# Helical minibinder against a bacterial HPt domain

A methionine in a loop of the target, cradled by side chains from two binder helices, was the landmark of this site. The target was a bacterial histidine-containing phosphotransfer (HPt) domain-containing protein, and the binder was a 77-residue minibinder. All structures and effects on binding described here were computed, not measured in a laboratory.

Target sequence: MTLDDLIAFGANVDEGLSRCMNNETFYLRLVESLKGEKGFESLQTAIAAGDLDAAFEAAHALKGVLGNLSITPLYEPVSEITELLRVKQDANYPALVDAIMLKWNEFLAL

Starting binder sequence: SLQELKDKLIEIYFDVVDNPEAKDPDSAIREVKKAARKAAEEFGGSEEVREITDRALDYFEFFIRLDFRRRRREKNQ

In silico complex, binder last:
């Protein structure tokens, strides 16, 4: 993938580069490594099982990774579901996860 | 220069993490930290050099774990 692909996807590339000492190759390598994350599948599985504690752990870990790499279109909905799960607020978790997974599949195609 | 320090730190990251004999993230993190601190001494050991190096190492620890998780997924395919 390229920086232009990430910009079009909606990532805050300037912020992500700043965390990577402005090294484009290093940043892109780390963003490519994000494609190996299993946390999205774990989150989906936990929500399908109704296991809100496991869902929170998966979402919270994903939020950290997405934030450090500034992948805003994934970070924002993952951050939202993380806060809802933190307090176990009533919400349509399957719908929230479905939206996250659609964005995740779009990211995987970059 | 400070840019040369940053370039060196990233070089160290790749040298350790991309080594085919790298076994696990904890070992790689220790090797990167050791090599990075040794290299930083060559840049004079000022407070600014130490701060840049320490901040980079905090991120590197996180990034190394990310790289090894990707490596595990590819290995298990």
């Amino acid at each position: 993938m390229t920086l232009d692909d990430l910009i079009a996807f909606g990532a805050n590339v300037d912020e992500g580069l700043s965390r990577c000492m402005n090294n484009e190759t290093f940043y892109l390598r780390l963003v490519e490594s994000l494609k190996g994350e299993k946390g999205f599948e774990s989150l989906q599985t936990a929500i399908a099982a109704g296991d809100l504690d496991a869902a929170f752990e998966a979402a919270h870990a994903l939020k950290g990774v997405l934030g450090n790499l500034s992948i805003t279109p994934l970070y924002e909905p993952v951050s939202e579901i993380t806060e809802l799960l933190r307090v176990k607020q009533d919400a349509n978790y399957p719908a929230l996860v479905d939206a996250i997974m659609l964005k995740w599949n779009e990211f995987l195609a970059l | 220069s400070l840019q040369e320090l940053k370039d060196k730190l990233i070089e160290i990251y790749f040298d350790v993490v991309d080594n085919p004999e790298a076994k696990d993230p904890d070992s790689a993190i220790r090797e990167v930290k050791k090599a990075a601190r040794k290299a930083a001494e060559e840049f004079g050991g000022s407070e600014e050099v130490r701060e840049i190096t320490d901040r980079a190492l905090d991120y590197f620890e996180f990034f190394i774990r990310l790289d090894f998780r990707r490596r595990r997924r590819e290995k298990n395919q």

Binder helix 1 lay against target M21, N23, F26 and R29. Helix 3 also touched M21 and ran on past target L30, S33, E37, V65 and N68. Each design below made one substitution in the incumbent, the best binder so far, and was compared with it.

Design 1. F14M replaced a helix 1 phenylalanine that packed on target F26 and R29. With this change, predicted binding was greatly improved, and the design became the incumbent. Methionine kept both partners, while binder Y59 gained target C20 and L30 and binder F63 left C20 and F26. A flexible chain may have let the helices settle better than a rigid ring did.

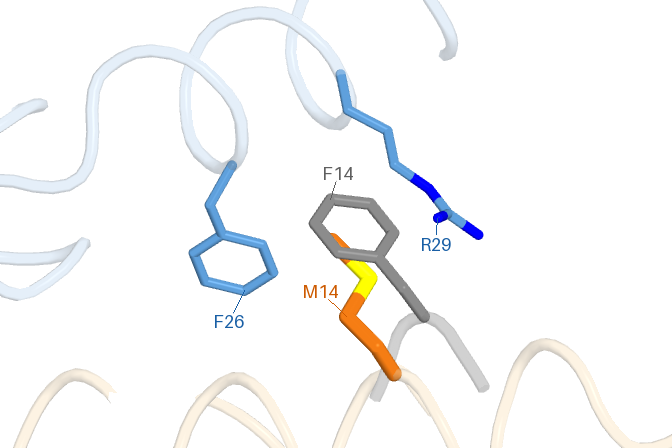
Binder F14M beside target F26 and R29, with the old side chain gray, the new one orange and target residues blue. Dashes in these pictures mark polar contacts in a single prediction; the discussion ignores those that don't recur across predictions.

Design 2. D7N changed a helix 1 aspartate that only grazed target N23. The design was predicted to bind about as strongly as the incumbent and was not kept. Asparagine made the same marginal contact, so the charge here seemed to matter little.

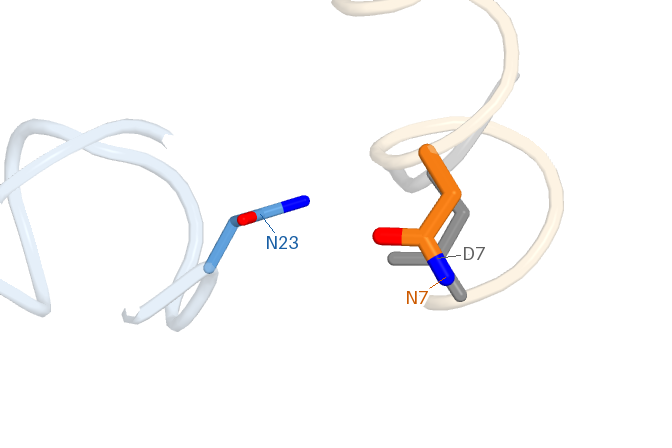
Binder D7N near target N23.

Design 3. A35R changed a helix 2 alanine with no consistent target contact. The computed outlook for binding was negative. Arginine made no lasting contact either, although binder Y59 lost target C20 and L30 and formed a hydrogen bond to R19. Any effect was presumably indirect, and the contacts did not explain it.

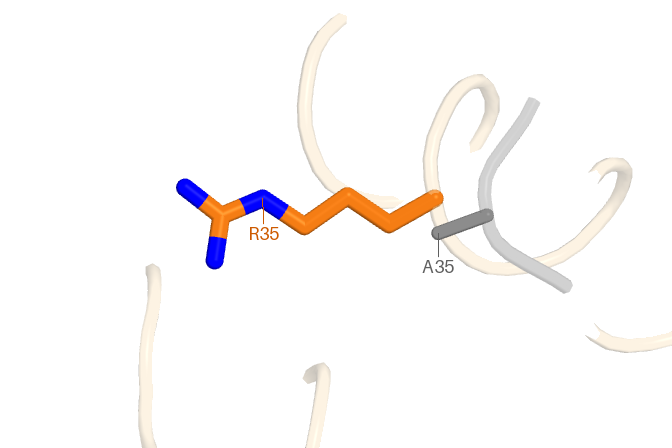
Binder A35R, with no target residue close enough to be drawn.

Design 4. F63I replaced the helix 3 ring that rested on target L30, N68 and L69. Swapping in isoleucine left a much weaker predicted binder. The new side chain touched target F26 and L30 but no longer reached N68 or L69. Hydrophobicity alone was evidently not enough, and the branched shape may have fitted poorly.

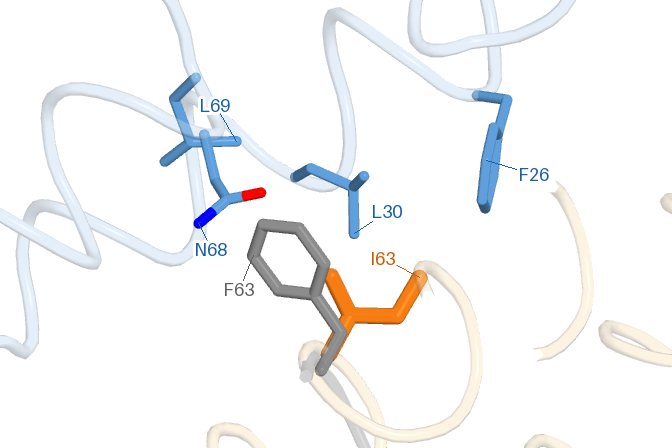
Binder F63I among target F26, L30, N68 and L69.

Design 5. F60W enlarged a helix 3 ring that packed on target M21 and F26. Modelled binding was essentially untouched, and the incumbent stayed. Tryptophan retained both contacts and donated a hydrogen bond to the backbone of target R19, but binder A56 lost M21. Gains and losses may have cancelled.

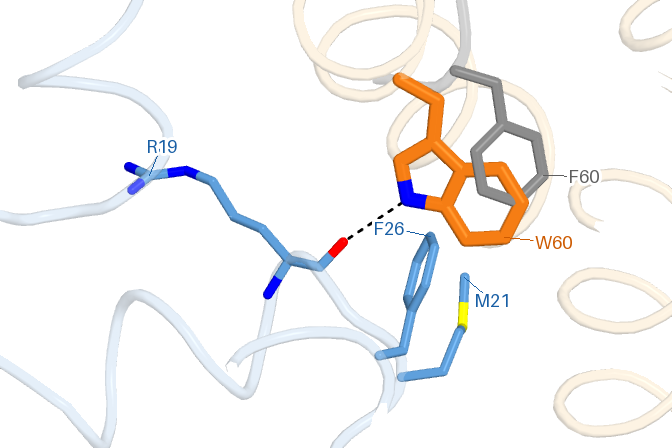
Binder F60W with target R19, M21 and F26.

Design 6. L9Q altered a helix 1 leucine lying against target M21. This binder was expected to bind more weakly than the incumbent. Glutamine scarcely reached the methionine, and its polar amide was probably a poorer neighbour for that nonpolar side chain.

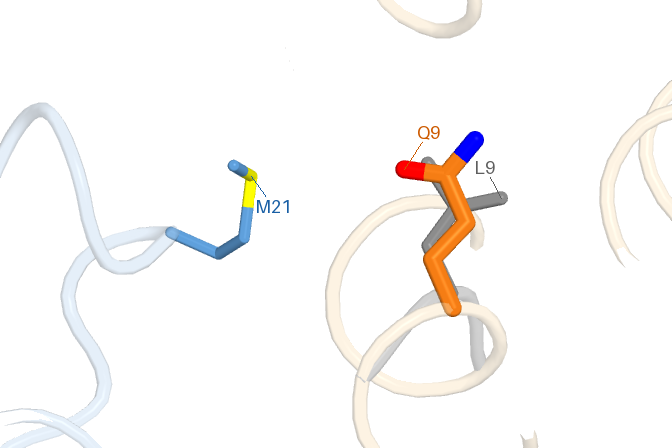
Binder L9Q next to target M21.

Design 7. R70S shortened a helix 3 arginine that hydrogen-bonded to the backbone of target S33 and formed a salt bridge with E37. The predicted effect on binding was unfavorable. Serine merely rested on S33, and the binder shifted on the target. The loss of both reach and positive charge was a plausible cause.

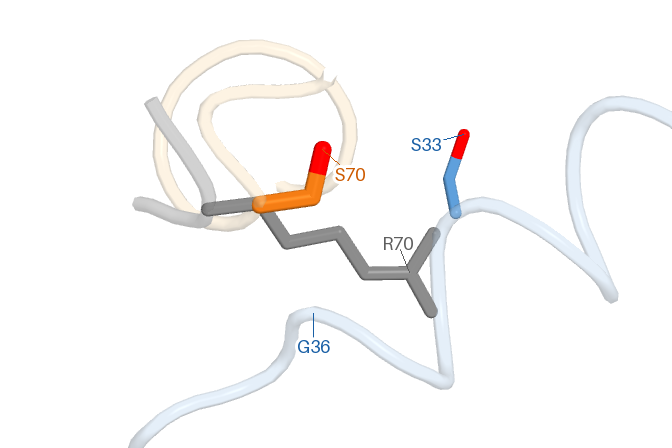
Binder R70S near target S33 and G36, with the old binder laid onto the new pose.

Design 8. F63N put a small amide in place of the ring contacting target L30, N68 and L69. Swapping it in left an about equally good binder in the model, and it was not adopted. Asparagine still touched L30 and hydrogen-bonded to N68, while binder D7 gained a hydrogen bond to target N23. These polar contacts may have offset the lost ring, which isoleucine had not managed.

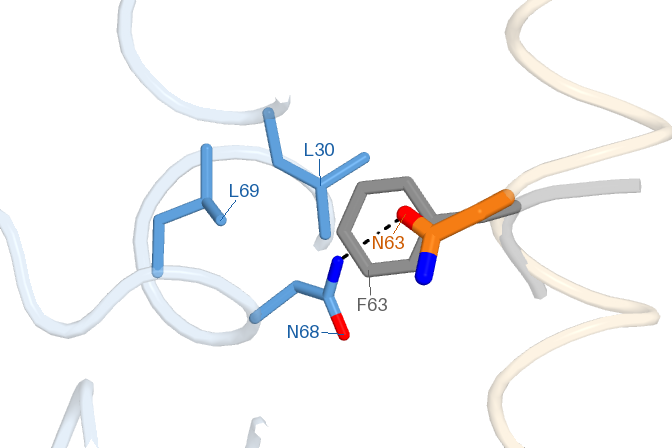
Binder F63N with target L30, N68 and L69.

Design 9. R70H replaced the arginine linked to the target's S33 backbone and E37 carboxylate. With histidine there, predicted binding was compromised. The new ring hydrogen-bonded to both residues and also packed on target L34, but the salt bridge was gone. Extra contacts from a shorter, mostly neutral side chain apparently did not make up for arginine.

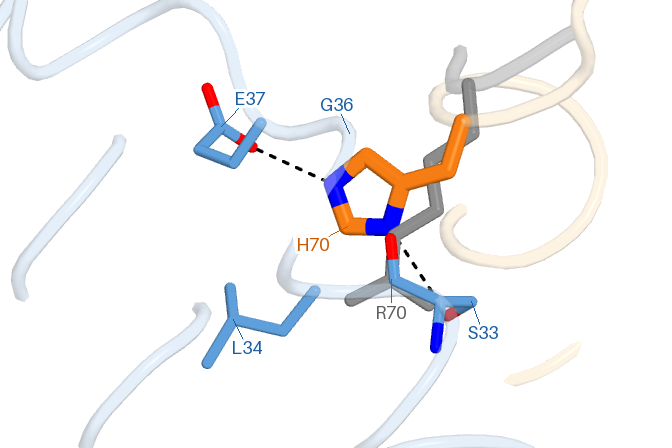
Binder R70H with target S33, L34, G36 and E37, with the old binder laid onto the new pose.

Design 10. Y59D replaced a helix 3 tyrosine that packed on target R19, C20, L30 and N68 and hydrogen-bonded to the N68 backbone. The design was predicted to bind far more weakly than the incumbent. Aspartate only brushed R19 and N68 and formed no salt bridge with the arginine. It was probably too short and too polar for the space the ring had filled.

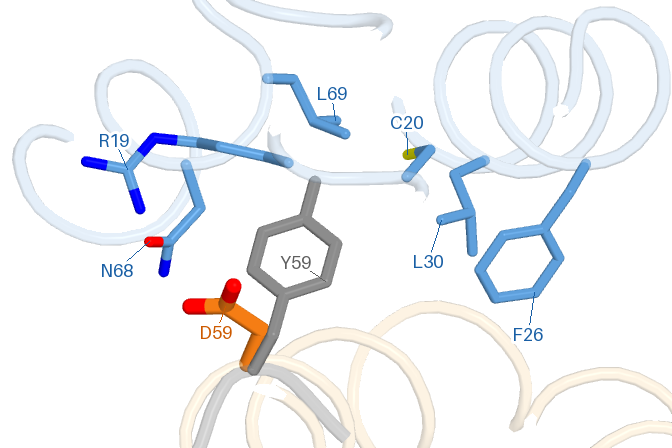
Binder Y59D amid target R19, C20, F26, L30, N68 and L69.

Design 11. I10V trimmed a helix 1 isoleucine seated on target M21, N23 and F26. The computed outlook for binding was neutral, so isoleucine stayed. Valine kept the same partners, suggesting that the missing methyl group contributed little.

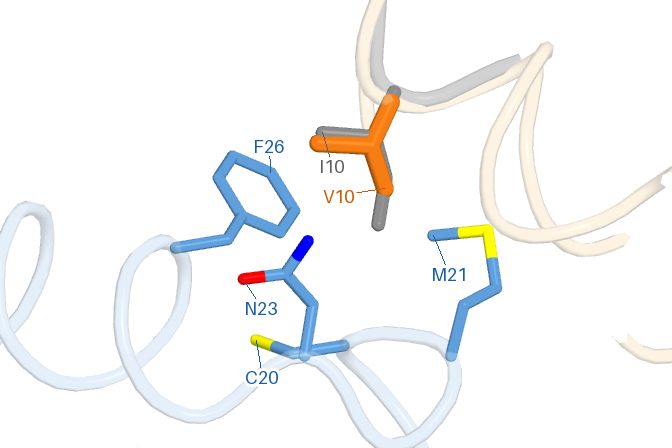
Binder I10V with target C20, M21, N23 and F26.

Design 12. K6D reversed the charge of a helix 1 lysine that lay along target M21. The swap left a weaker predicted binder. Aspartate still touched M21, but the pose moved, and binder Q3 and A56 both lost contact with that residue. Lysine's long aliphatic stem may have covered the methionine better than a short acid could.

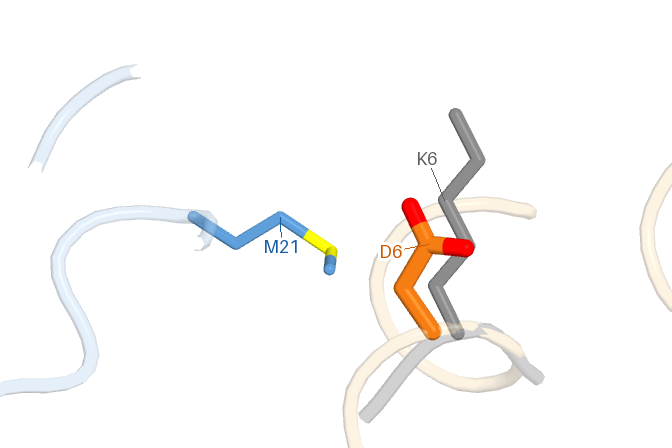
Binder K6D beside target M21, with the old binder laid onto the new pose.

Design 13. I10M put a longer, unbranched chain in place of the isoleucine on target M21, N23 and F26. Modelled binding was severely compromised. Methionine kept those contacts and added target C20, but binder Y59 lost L30. Since valine had been tolerated, this spot probably suited a compact, β-branched side chain.

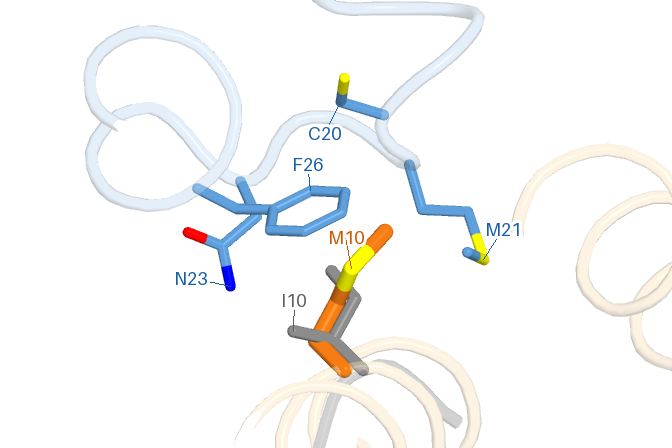
Binder I10M with target C20, M21, N23 and F26.

Design 14. F62L replaced a helix 3 ring that packed on target G64, V65 and N68. This binder was predicted to bind more strongly than the incumbent and took its place. Leucine touched only V65, but binder Y13 gained target L30, M14 gained T25, and Y59 made a new hydrogen bond to N68. The smaller side chain may have allowed better seating elsewhere, although Y59 gave up R19 and C20.

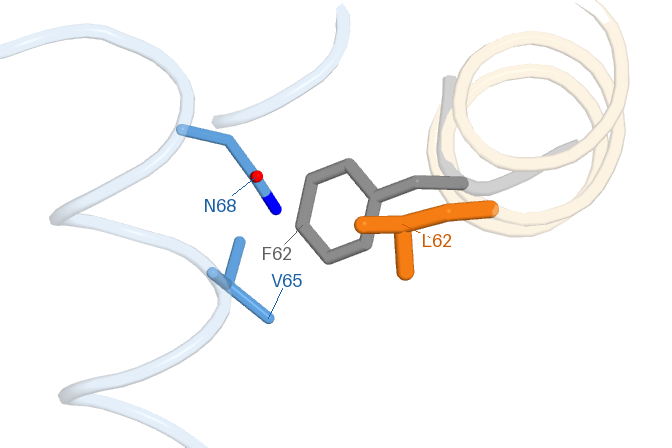
Binder F62L near target V65 and N68, with the old binder laid onto the new pose.

Design 15. D67E lengthened a helix 3 aspartate that packed against target S33 and hydrogen-bonded to it. The predicted outlook for binding was positive, and the design became the incumbent. Glutamate kept the hydrogen bond, binder Y59 regained target R19, and binder R70 met G36. Binder E74 also no longer sat close to the like-charged target E32. These small adjustments, perhaps with glutamate's greater helix propensity, may have accounted for the gain.

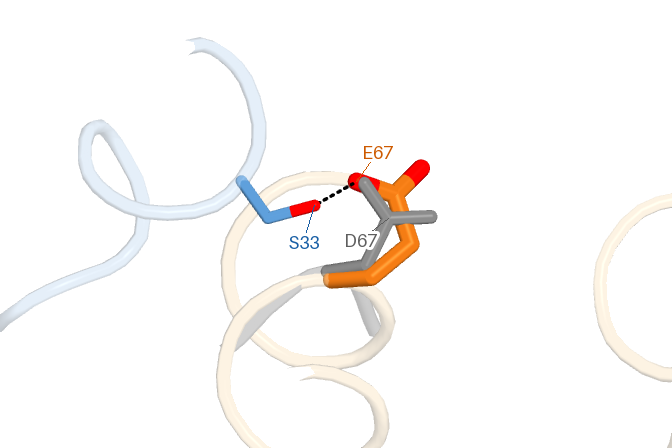
Binder D67E beside target S33.

Design 16. R55N removed a positive charge on helix 3 that sat close to the positive target R19. The swap left an about equally good predicted binder and was not retained. Asparagine had no stable target contact, and binder Y59 lost R19 and L30. Any relief of repulsion may have been balanced by that lost packing.

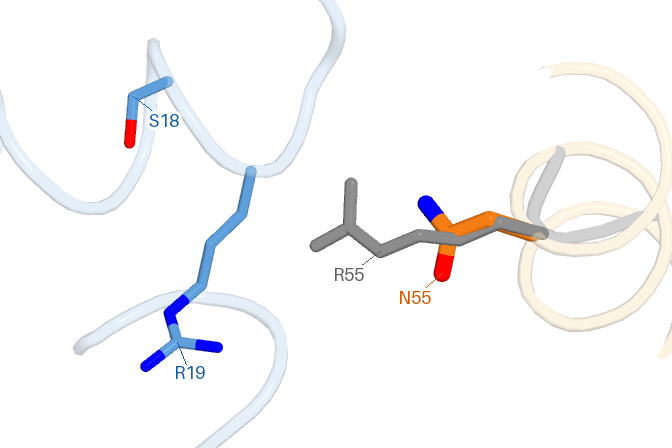
Binder R55N near target S18 and R19.

Design 17. R70Q changed the arginine that, in this incumbent, lay across target E32, K35 and G36. With glutamine there, predicted binding was badly compromised. The amide touched only S33, hydrogen-bonding to its backbone, while binder Y13 lost target L30 and M14 lost T25 and R29. As with serine and histidine, the replacement probably lacked the length and charge suited to this partly acidic stretch.

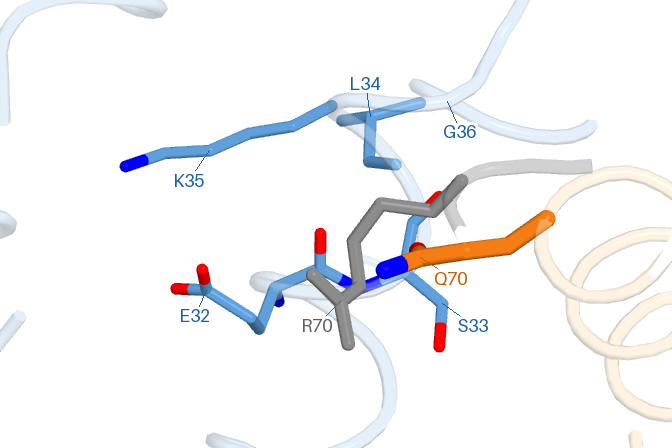
Binder R70Q with target E32, S33, L34, K35 and G36.

Design 18. F63N was made again, now in the incumbent carrying F62L+D67E, where the ring still packed on target L30, N68 and L69. The design was expected to bind far more weakly than the incumbent. Asparagine again touched L30 and hydrogen-bonded to N68, but binder L62 lost target V65 and Y13 lost L30. The ring may have mattered more once its neighbour at position 62 was smaller, though D67E also distinguished this background from that of design 8.

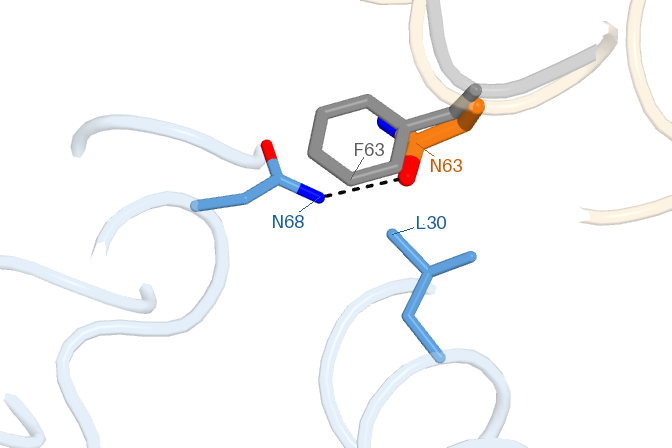
Binder F63N with target L30 and N68, with the old binder laid onto the new pose.

The best design overall was design 15, which carried F14M+F62L+D67E. Its interface was modelled with confidence, and it was predicted to bind far better than the starting binder.

Final binder sequence: SLQELKDKLIEIYMDVVDNPEAKDPDSAIREVKKAARKAAEEFGGSEEVREITDRALDYFELFIRLEFRRRRREKNQ

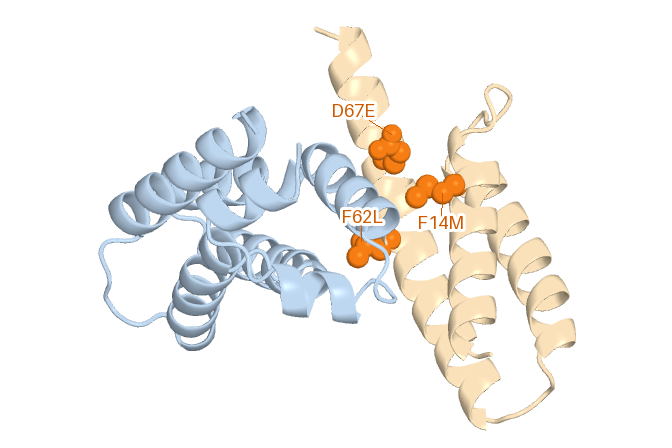
The final complex, with the target pale blue, the binder pale orange and the side chains that differ from the start shown as orange spheres.

The predictions favored a well-fitted nonpolar surface over target M21, F26 and L30. On binder helix 1, that meant a compact isoleucine or valine at position 10, methionine over phenylalanine at 14, and lysine and leucine retained at 6 and 9. On helix 3, they favored Y59 and F63 spanning target L30 and N68, either phenylalanine or tryptophan at 60, and leucine at 62 against target V65. Further along, they favored glutamate at 67, hydrogen-bonded to target S33, and a long, positive arginine at 70 by the stretch from target E32 to E37. Removing the charge at binder position 7 or 55 made little predicted difference.

The computed results argued against aspartate at 6 or 59, glutamine at 9, methionine at 10, arginine at 35, isoleucine at 63, and every replacement tried for R70. Asparagine at 63 was tolerated only before F62L+D67E, so a neutral substitution needed rechecking once nearby residues had changed.